The target is GspS-beta, the pilot lipoprotein of the type II secretion system in Vibrio. Its binding site combines helices, strands and loops, with a largely hydrophobic surface bordered by charged side chains. The starting design is a 65-residue minibinder with two helices. All structures here, and all gains, losses and ties, are computed estimates rather than measurements.

Target sequence: MVGLLCSALSILTLSGCASNDEQARQLEILASNRAGILSAGLPLEYGPLQVMSATAKRHVIEIMMIYNDSAPGAKPISDVVSASVSYYCNNPEIKSQLDKGLLYRIKLRNSRGQLMVDEYISAPSCATK

Starting binder: NKIKFTDKQKEDIAGELFGGLIMVMKQSVIDEYRAAGYSDKETEEAAQKFTDDFLAHIFKPLDNN

Co-folded model of the target and the binder:
Amino acid sequence: MVGLLCSALSILTLSGCASNDEQARQLEILASNRAGILSAGLPLEYGPLQVMSATAKRHVIEIMMIYNDSAPGAKPISDVVSASVSYYCNNPEIKSQLDKGLLYRIKLRNSRGQLMVDEYISAPSCATK
Amino acid sequence: NKIKFTDKQKEDIAGELFGGLIMVMKQSVIDEYRAAGYSDKETEEAAQKFTDDFLAHIFKPLDNN
Repeated sequence: MVGLLCSALSILTLSGCASNDEQARQLEILASNRAGILSAGLPLEYGPLQVMSATAKRHVIEIMMIYNDSAPGAKPISDVVSASVSYYCNNPEIKSQLDKGLLYRIKLRNSRGQLMVDEYISAPSCATK
Repeated sequence: NKIKFTDKQKEDIAGELFGGLIMVMKQSVIDEYRAAGYSDKETEEAAQKFTDDFLAHIFKPLDNN
């Protein structure tokens, strides 16, 4: 009886290793589907911020933005980025995606096209605050 | 042109794309109302109006297709 249980546990352990590749494939499909939904209505604009594209590369959702930090009432880029991390970490649906291993890459350019921010948001990002 | 979003989908998309900006701007509305001496209820109503106006604004071009 005990020997049979040990054999079953060994088989389950090997199956655990194989499911990591399937998990990675699932994450790529999730990222692709989510990026497709996000990109369908782009570009979008509010105040100083324009969101231009959302694309998936493997398990990474890349969002490209333009921020006019010279606009009246524009908040500092660093405050907006810090608030974005906080928003993602405190939104249950987004946090669930991060916990699965999805990554968001936030690329923010100024109105002259200069890249000001290239930030990855991940589950560990929520631990460091 | 392509897809009409439900209200829930609009909220989720708006949060993913603009959530950081809106949190900072909403807090500025709250701080302004508190500094001006408005009640907690008036301040909450102003913050909610800001959020509602934001959602209406960013999706208005898509709704007119």

Each round makes one substitution in the template, the best design so far, and is judged against it.

What does lysine in place of Glu45 do? This glutamate, on the binder's second helix, has no stable contact with the target. Predicted binding is about the same, and the template stays. The lysine makes no lasting contact either, which probably explains why reversing the charge matters so little.

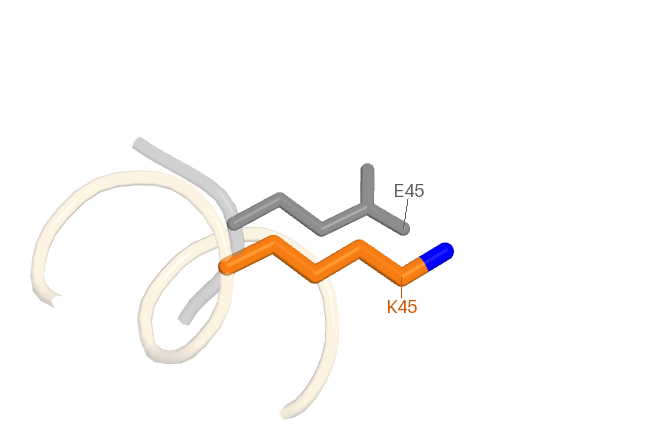
Lysine in place of binder Glu45, with the old side chain gray and the new one orange; target residues, blue in these close-ups, are too distant to be drawn here. Each close-up shows one of several predicted models, with close polar atoms joined by dashes; the text counts only contacts that most of the models share.

How about alanine in place of Ile22, which packs against the target's Tyr46 from the first helix? Predicted affinity hardly moves, so isoleucine stays. Alanine loses the contact, suggesting that it contributes little, perhaps because several other binder residues also touch Tyr46.

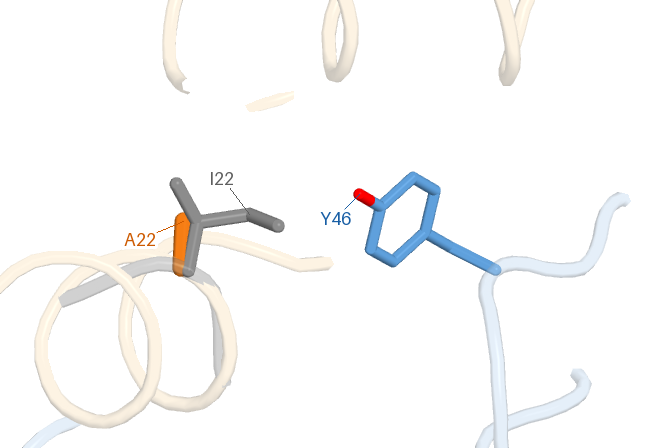
Alanine in place of binder Ile22, beside target Tyr46.

What happens with methionine in place of Glu16? From the first helix, this glutamate forms a salt bridge with the target's Arg34, hydrogen-bonds to Tyr104, has a backbone hydrogen bond with Tyr88, and packs against Leu38, Ile94 and Tyr104. The calculation strongly disfavors the substitution and finds no reliable binding arrangement. Methionine offers similar length without the carboxylate, so the charged and polar interactions are the likely loss.

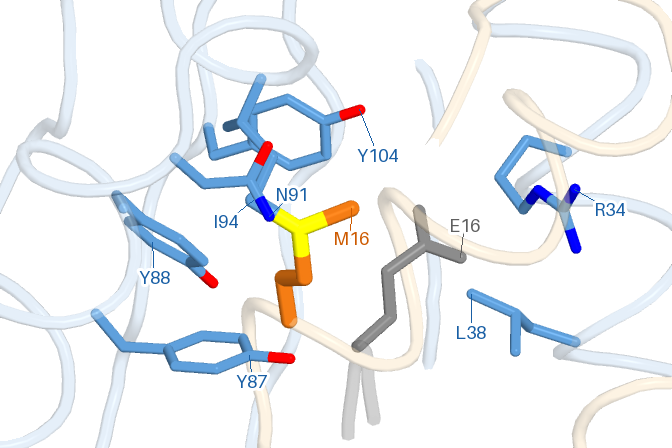
Methionine in place of binder Glu16, with target residues including Arg34, Tyr88 and Tyr104.

And alanine in place of Val24, a first-helix residue resting on the target's Lys75 and Asp79? Predicted binding is much weaker, and the binder's placement becomes uncertain. Although those neighbors are charged, their side chains also have carbon surfaces, which valine may cover better than a lone methyl group can.

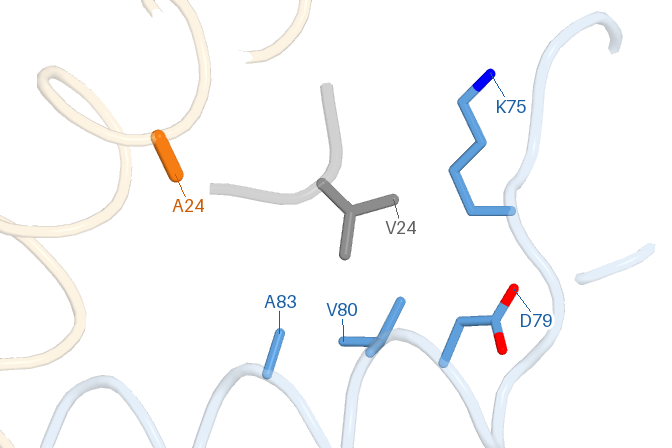
Alanine in place of binder Val24, overlaid on the earlier pose near target Lys75, Asp79, Val80 and Ala83.

What comes of isoleucine in place of Gly20? Here the first helix just grazes the target's Val80, Ala83, Ser84 and Tyr87. The variant underperforms badly in silico, with no trustworthy model of the complex. Glycine probably lets the helix lie close to the target, leaving no space for a branched side chain.

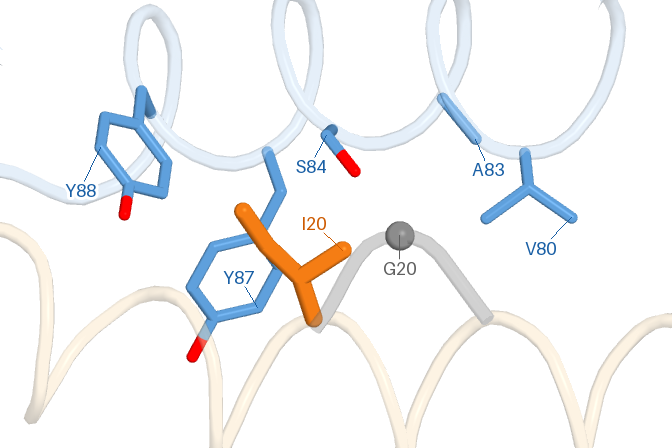
Isoleucine in place of binder Gly20, overlaid on the earlier pose near target Val80, Ala83, Ser84 and Tyr87.

How does serine in place of Ile13 fare? This first-helix isoleucine packs against the target's Ile37 and Leu38. Predicted affinity is far lower, and the complex can no longer be modelled with confidence. A small polar side chain is presumably a poor partner for this greasy patch.

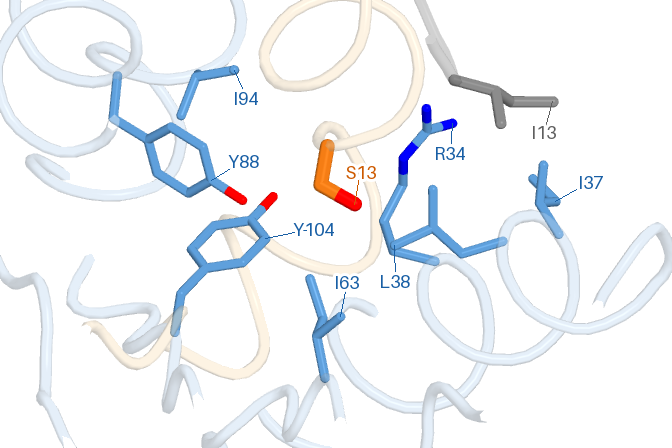
Serine in place of binder Ile13, overlaid on the earlier pose near target residues including Ile37 and Leu38.

What about asparagine in place of Phe59, which only brushes the target's Leu44 from the second helix? Predicted binding is sharply reduced, and no dependable pose emerges. So light a contact does not explain the loss. The ring may instead help hold the binder's own helices together.

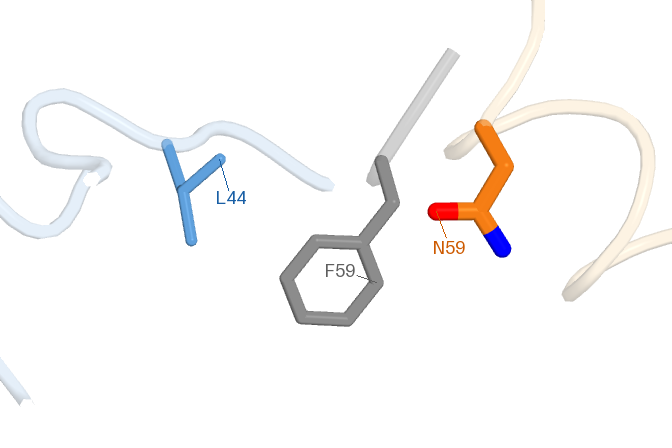
Asparagine in place of binder Phe59, overlaid on the earlier pose near target Leu44.

What is the effect of methionine in place of Ile58, a second-helix residue lying against the target's Tyr46? The substitution is heavily disfavored by the calculation, which cannot place the binder with confidence. Both residues are hydrophobic, so the difference may lie in shape: isoleucine is compact and branched, methionine long and flexible.

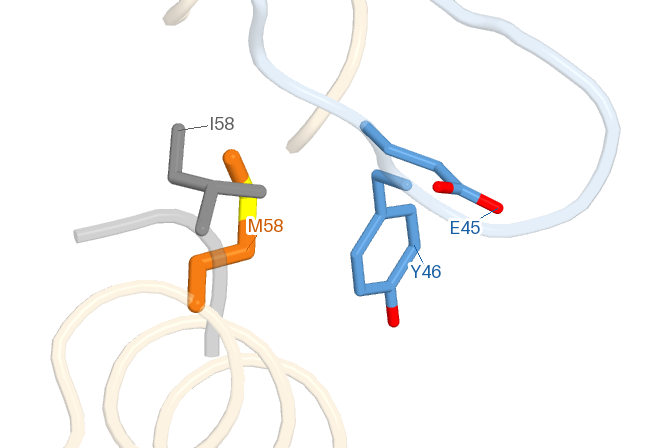
Methionine in place of binder Ile58, overlaid on the earlier pose near target Glu45 and Tyr46.

How does the design respond to tyrosine in place of Leu21? The leucine, on the first helix, packs against the target's Pro48, Leu49 and Val80. Predicted binding is stronger, and this variant becomes the template. Tyrosine keeps those partners and adds Tyr46 and Tyr67, so the larger ring appears to fill the aromatic-lined space more fully. The gain comes even though the binder's Phe18, Ile22 and Met25 stop packing on Tyr46.

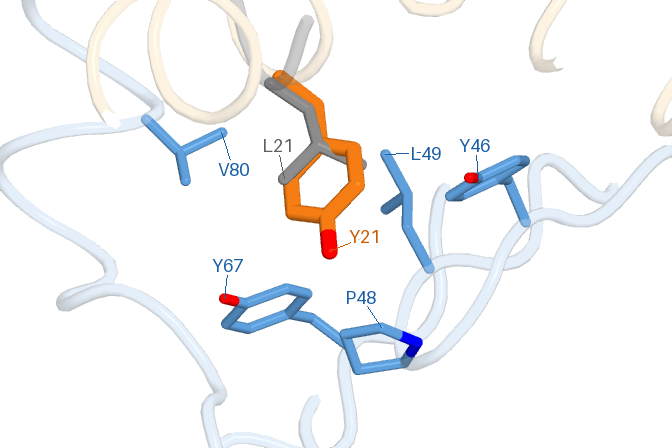
Tyrosine in place of binder Leu21, among target Tyr46, Pro48, Leu49, Tyr67 and Val80.

What does tyrosine in place of His57 bring, where the second helix meets the target's Tyr46? Predicted affinity is lower, so histidine stays. The new ring still packs on Tyr46, but the binder's Val24 loses contact with the target's Asp79. The extra bulk may shift the binder without finding a new partner.

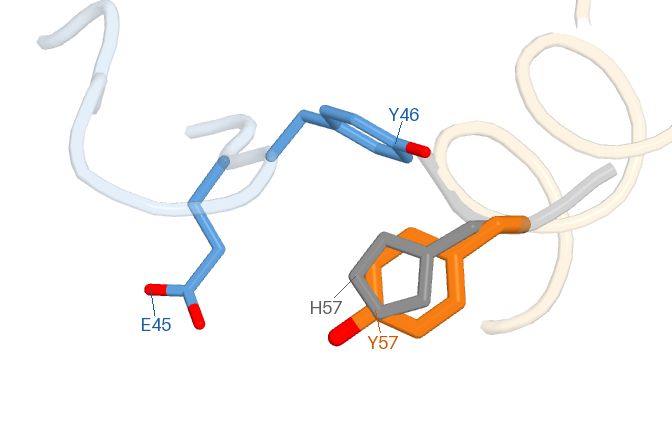
Tyrosine in place of binder His57, beside target Glu45 and Tyr46.

And tyrosine in place of Leu62, which sits against the target's Gly41 near the end of the second helix? This variant underperforms the template in silico. Tyrosine packs on Gly41 and Leu44 and hydrogen-bonds to the Gly41 backbone, while the binder's Ile3 comes away from the target's Ala40. The local additions may not make up for disturbing the binder's nearby N-terminal segment.

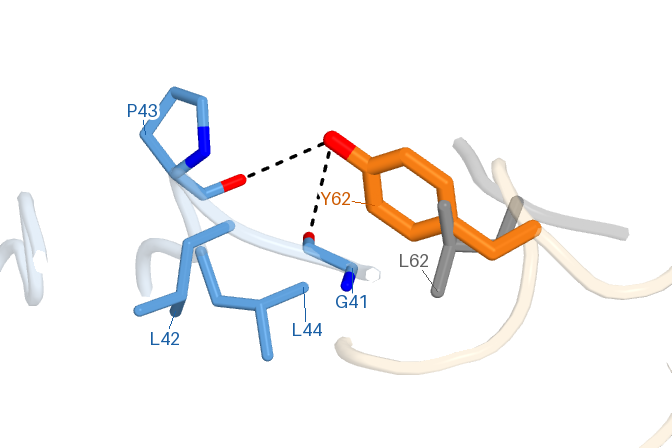
Tyrosine in place of binder Leu62, beside target Gly41, Leu42, Pro43 and Leu44.

What does methionine in place of Ile58 do now that the template carries Tyr21? The isoleucine still rests on the target's Tyr46. Once again, predicted binding is far weaker. This time a pose is available: methionine touches the target's Leu44 and Tyr46, and the binder's Phe18 and Ile22 regain Tyr46. These contacts do not explain the drop, though a preference for isoleucine's shape would fit both attempts.

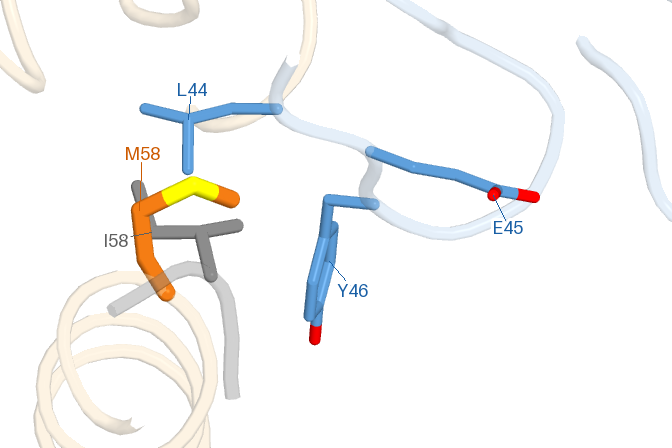
Methionine in place of binder Ile58, beside target Leu44, Glu45 and Tyr46.

What follows from asparagine in place of Met25, a first-helix residue that now packs on the target's Lys75? Predicted binding is improved, and Asn25 joins Tyr21 in the template. Asparagine touches the same lysine, so the contacts offer no clear reason. A short polar side chain may simply be more suitable beside a charged group.

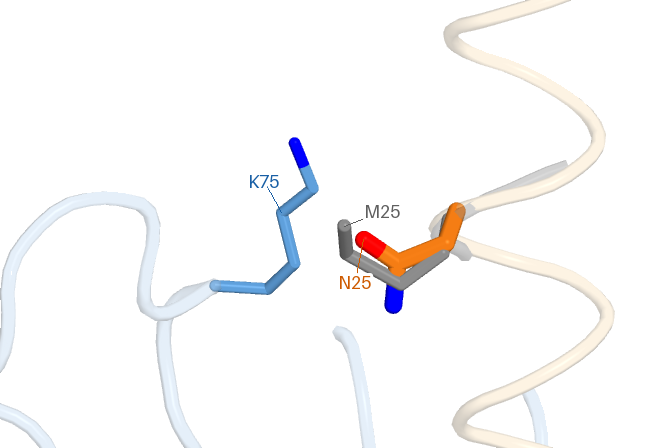
Asparagine in place of binder Met25, beside target Lys75.

How about alanine in place of Gly19, where the first helix lightly touches the target's Tyr87? Predicted affinity falls steeply. Yet alanine packs on the target's Tyr87 and Tyr88, and the binder's Gly20 gains a backbone hydrogen bond with the target's Ser84. The added contacts leave the result unexplained, although crowding at a close approach is possible.

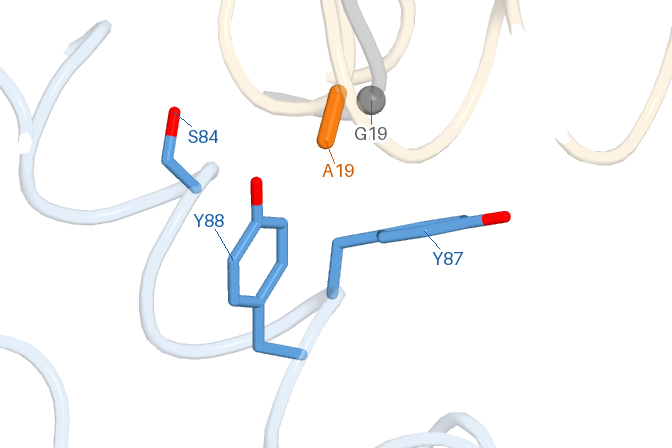
Alanine in place of binder Gly19, near target Ser84, Tyr87 and Tyr88.

What happens with aspartate in place of Gly20, the glycine skimming the target's Val80, Ala83, Ser84 and Tyr87? The calculation disfavors it by a wide margin and yields no convincing pose. With hydrophobic isoleucine and charged aspartate both costly here, lack of room is the simplest inference.

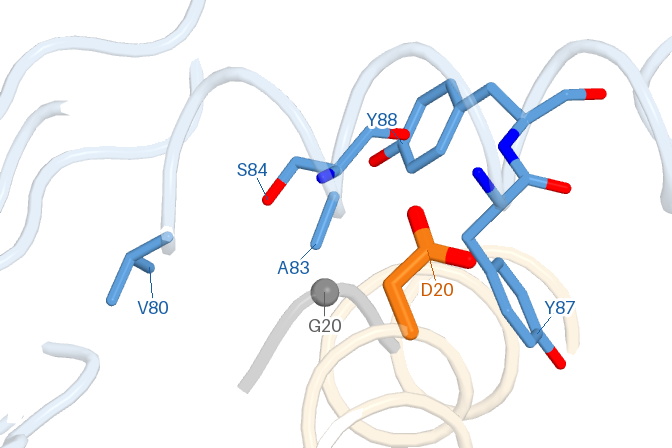
Aspartate in place of binder Gly20, overlaid on the earlier pose near target Val80, Ala83, Ser84 and Tyr87.

What does alanine in place of Pro61 change? This proline, late in the second helix, makes no consistent contact with the target. The variant outperforms the template in silico and replaces it. Alanine itself only grazes the target's Leu44. Elsewhere, the binder's Phe5 gains packing on the target's Ala40 and Gly41, and Ile22 returns to the target's Tyr46 as Ile58 leaves it. Proline lacks the backbone NH used in helical hydrogen bonds, so removing it may let the helix and its neighbors settle more favorably.

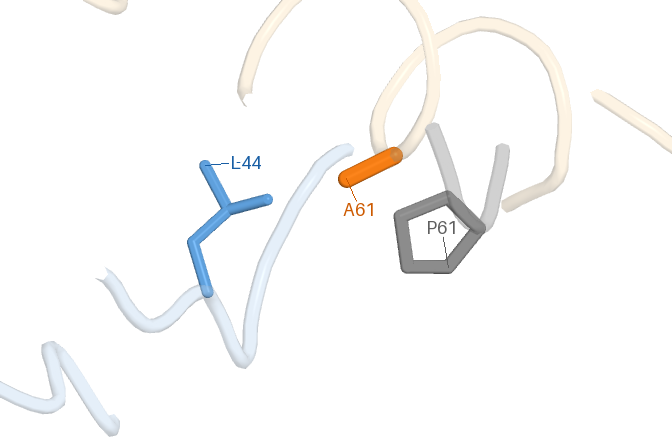
Alanine in place of binder Pro61, near target Leu44.

How does glutamate in place of Ile13 fare against the target's Ile37 and Leu38, the isoleucine's packing partners? Predicted binding is weaker. Glutamate keeps Leu38 but loses Ile37, and a new hydrogen bond from the binder's Asn65 to the target's Gly41 backbone does not compensate. Together with the serine result, this points to a need for hydrophobic bulk.

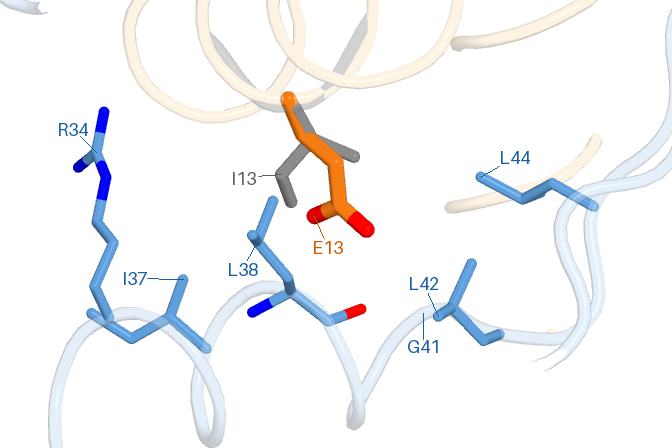
Glutamate in place of binder Ile13, with target residues including Arg34, Ile37 and Leu38.

And valine in place of Gly19, with its faint contact to the target's Tyr87? Predicted affinity is lower, and glycine stays. Valine packs on Tyr87 and the binder's Asp12 gains packing and a salt bridge with the target's Arg34, but the binder's Tyr21 loses the target's Leu49. A side chain here may nudge the helix out of position. Size alone is not the explanation, since the smaller alanine costs more, albeit on an earlier template.

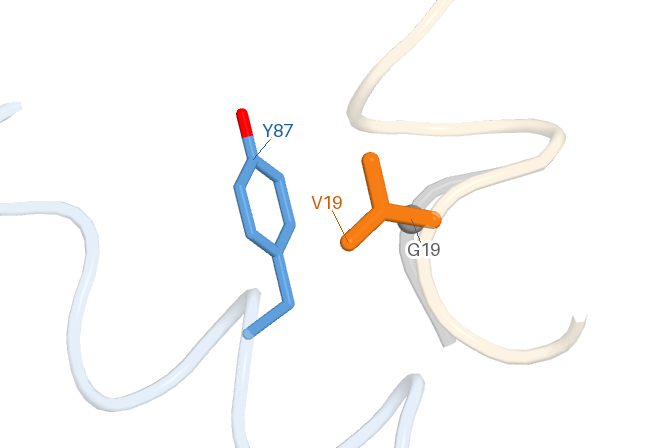
Valine in place of binder Gly19, beside target Tyr87.

What comes of phenylalanine in place of Ile22, which again lies against the target's Tyr46? Predicted binding is essentially unchanged, and the template is kept. Like alanine before it, phenylalanine forms no steady contact, so this position's packing seems dispensable.

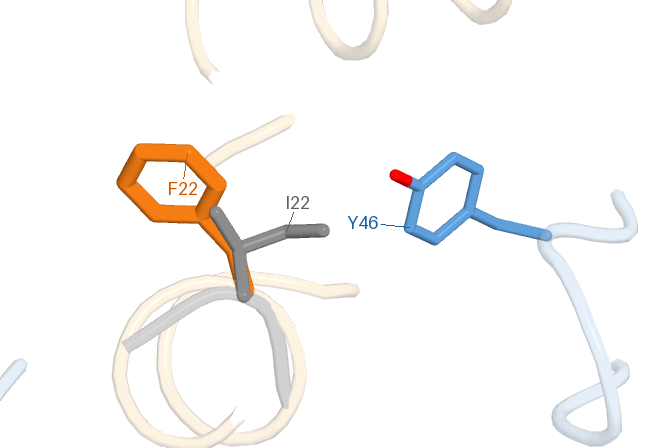
Phenylalanine in place of binder Ile22, near target Tyr46.

The best design therefore carries tyrosine in place of Leu21, asparagine in place of Met25 and alanine in place of Pro61. Its predicted binding is much stronger than that of the starting design, and its interface is modelled with confidence.

Final binder: NKIKFTDKQKEDIAGELFGGYIMVNKQSVIDEYRAAGYSDKETEEAAQKFTDDFLAHIFKALDNN

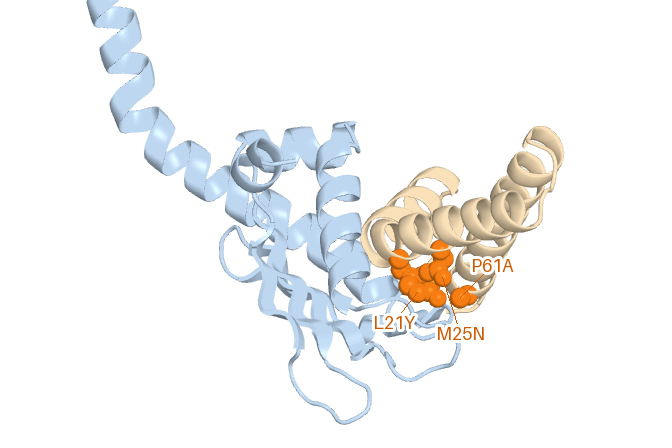
The final complex, with the target pale blue, the binder pale orange and the side chains that differ from the start shown as orange spheres.

For this target, the predictions favor a first helix that fits closely and presents a mostly hydrophobic face. On the binder, that means Ile13 against the target's Ile37 and Leu38, Tyr21 reaching the target's Tyr46 and Tyr67, and Val24 against the target's Lys75 and Asp79. The binder's Leu17 and Phe18 also pack extensively, though neither is varied here. Polar groups are favored in particular places: the carboxylate of Glu16 facing the target's Arg34 and Tyr104, and Asn25 beside the target's Lys75.

On the binder's second helix, the calculations prefer keeping His57, Ile58, Phe59 and Leu62, with alanine rather than proline at 61. Binder positions 22 and 45 tolerate the substitutions tried. The predictions argue against adding side chains at Gly19 or Gly20, making position 13 polar, shrinking Val24, removing the acid at 16, or placing tyrosine at 57 or 62. New contacts alone are no guarantee of stronger predicted binding.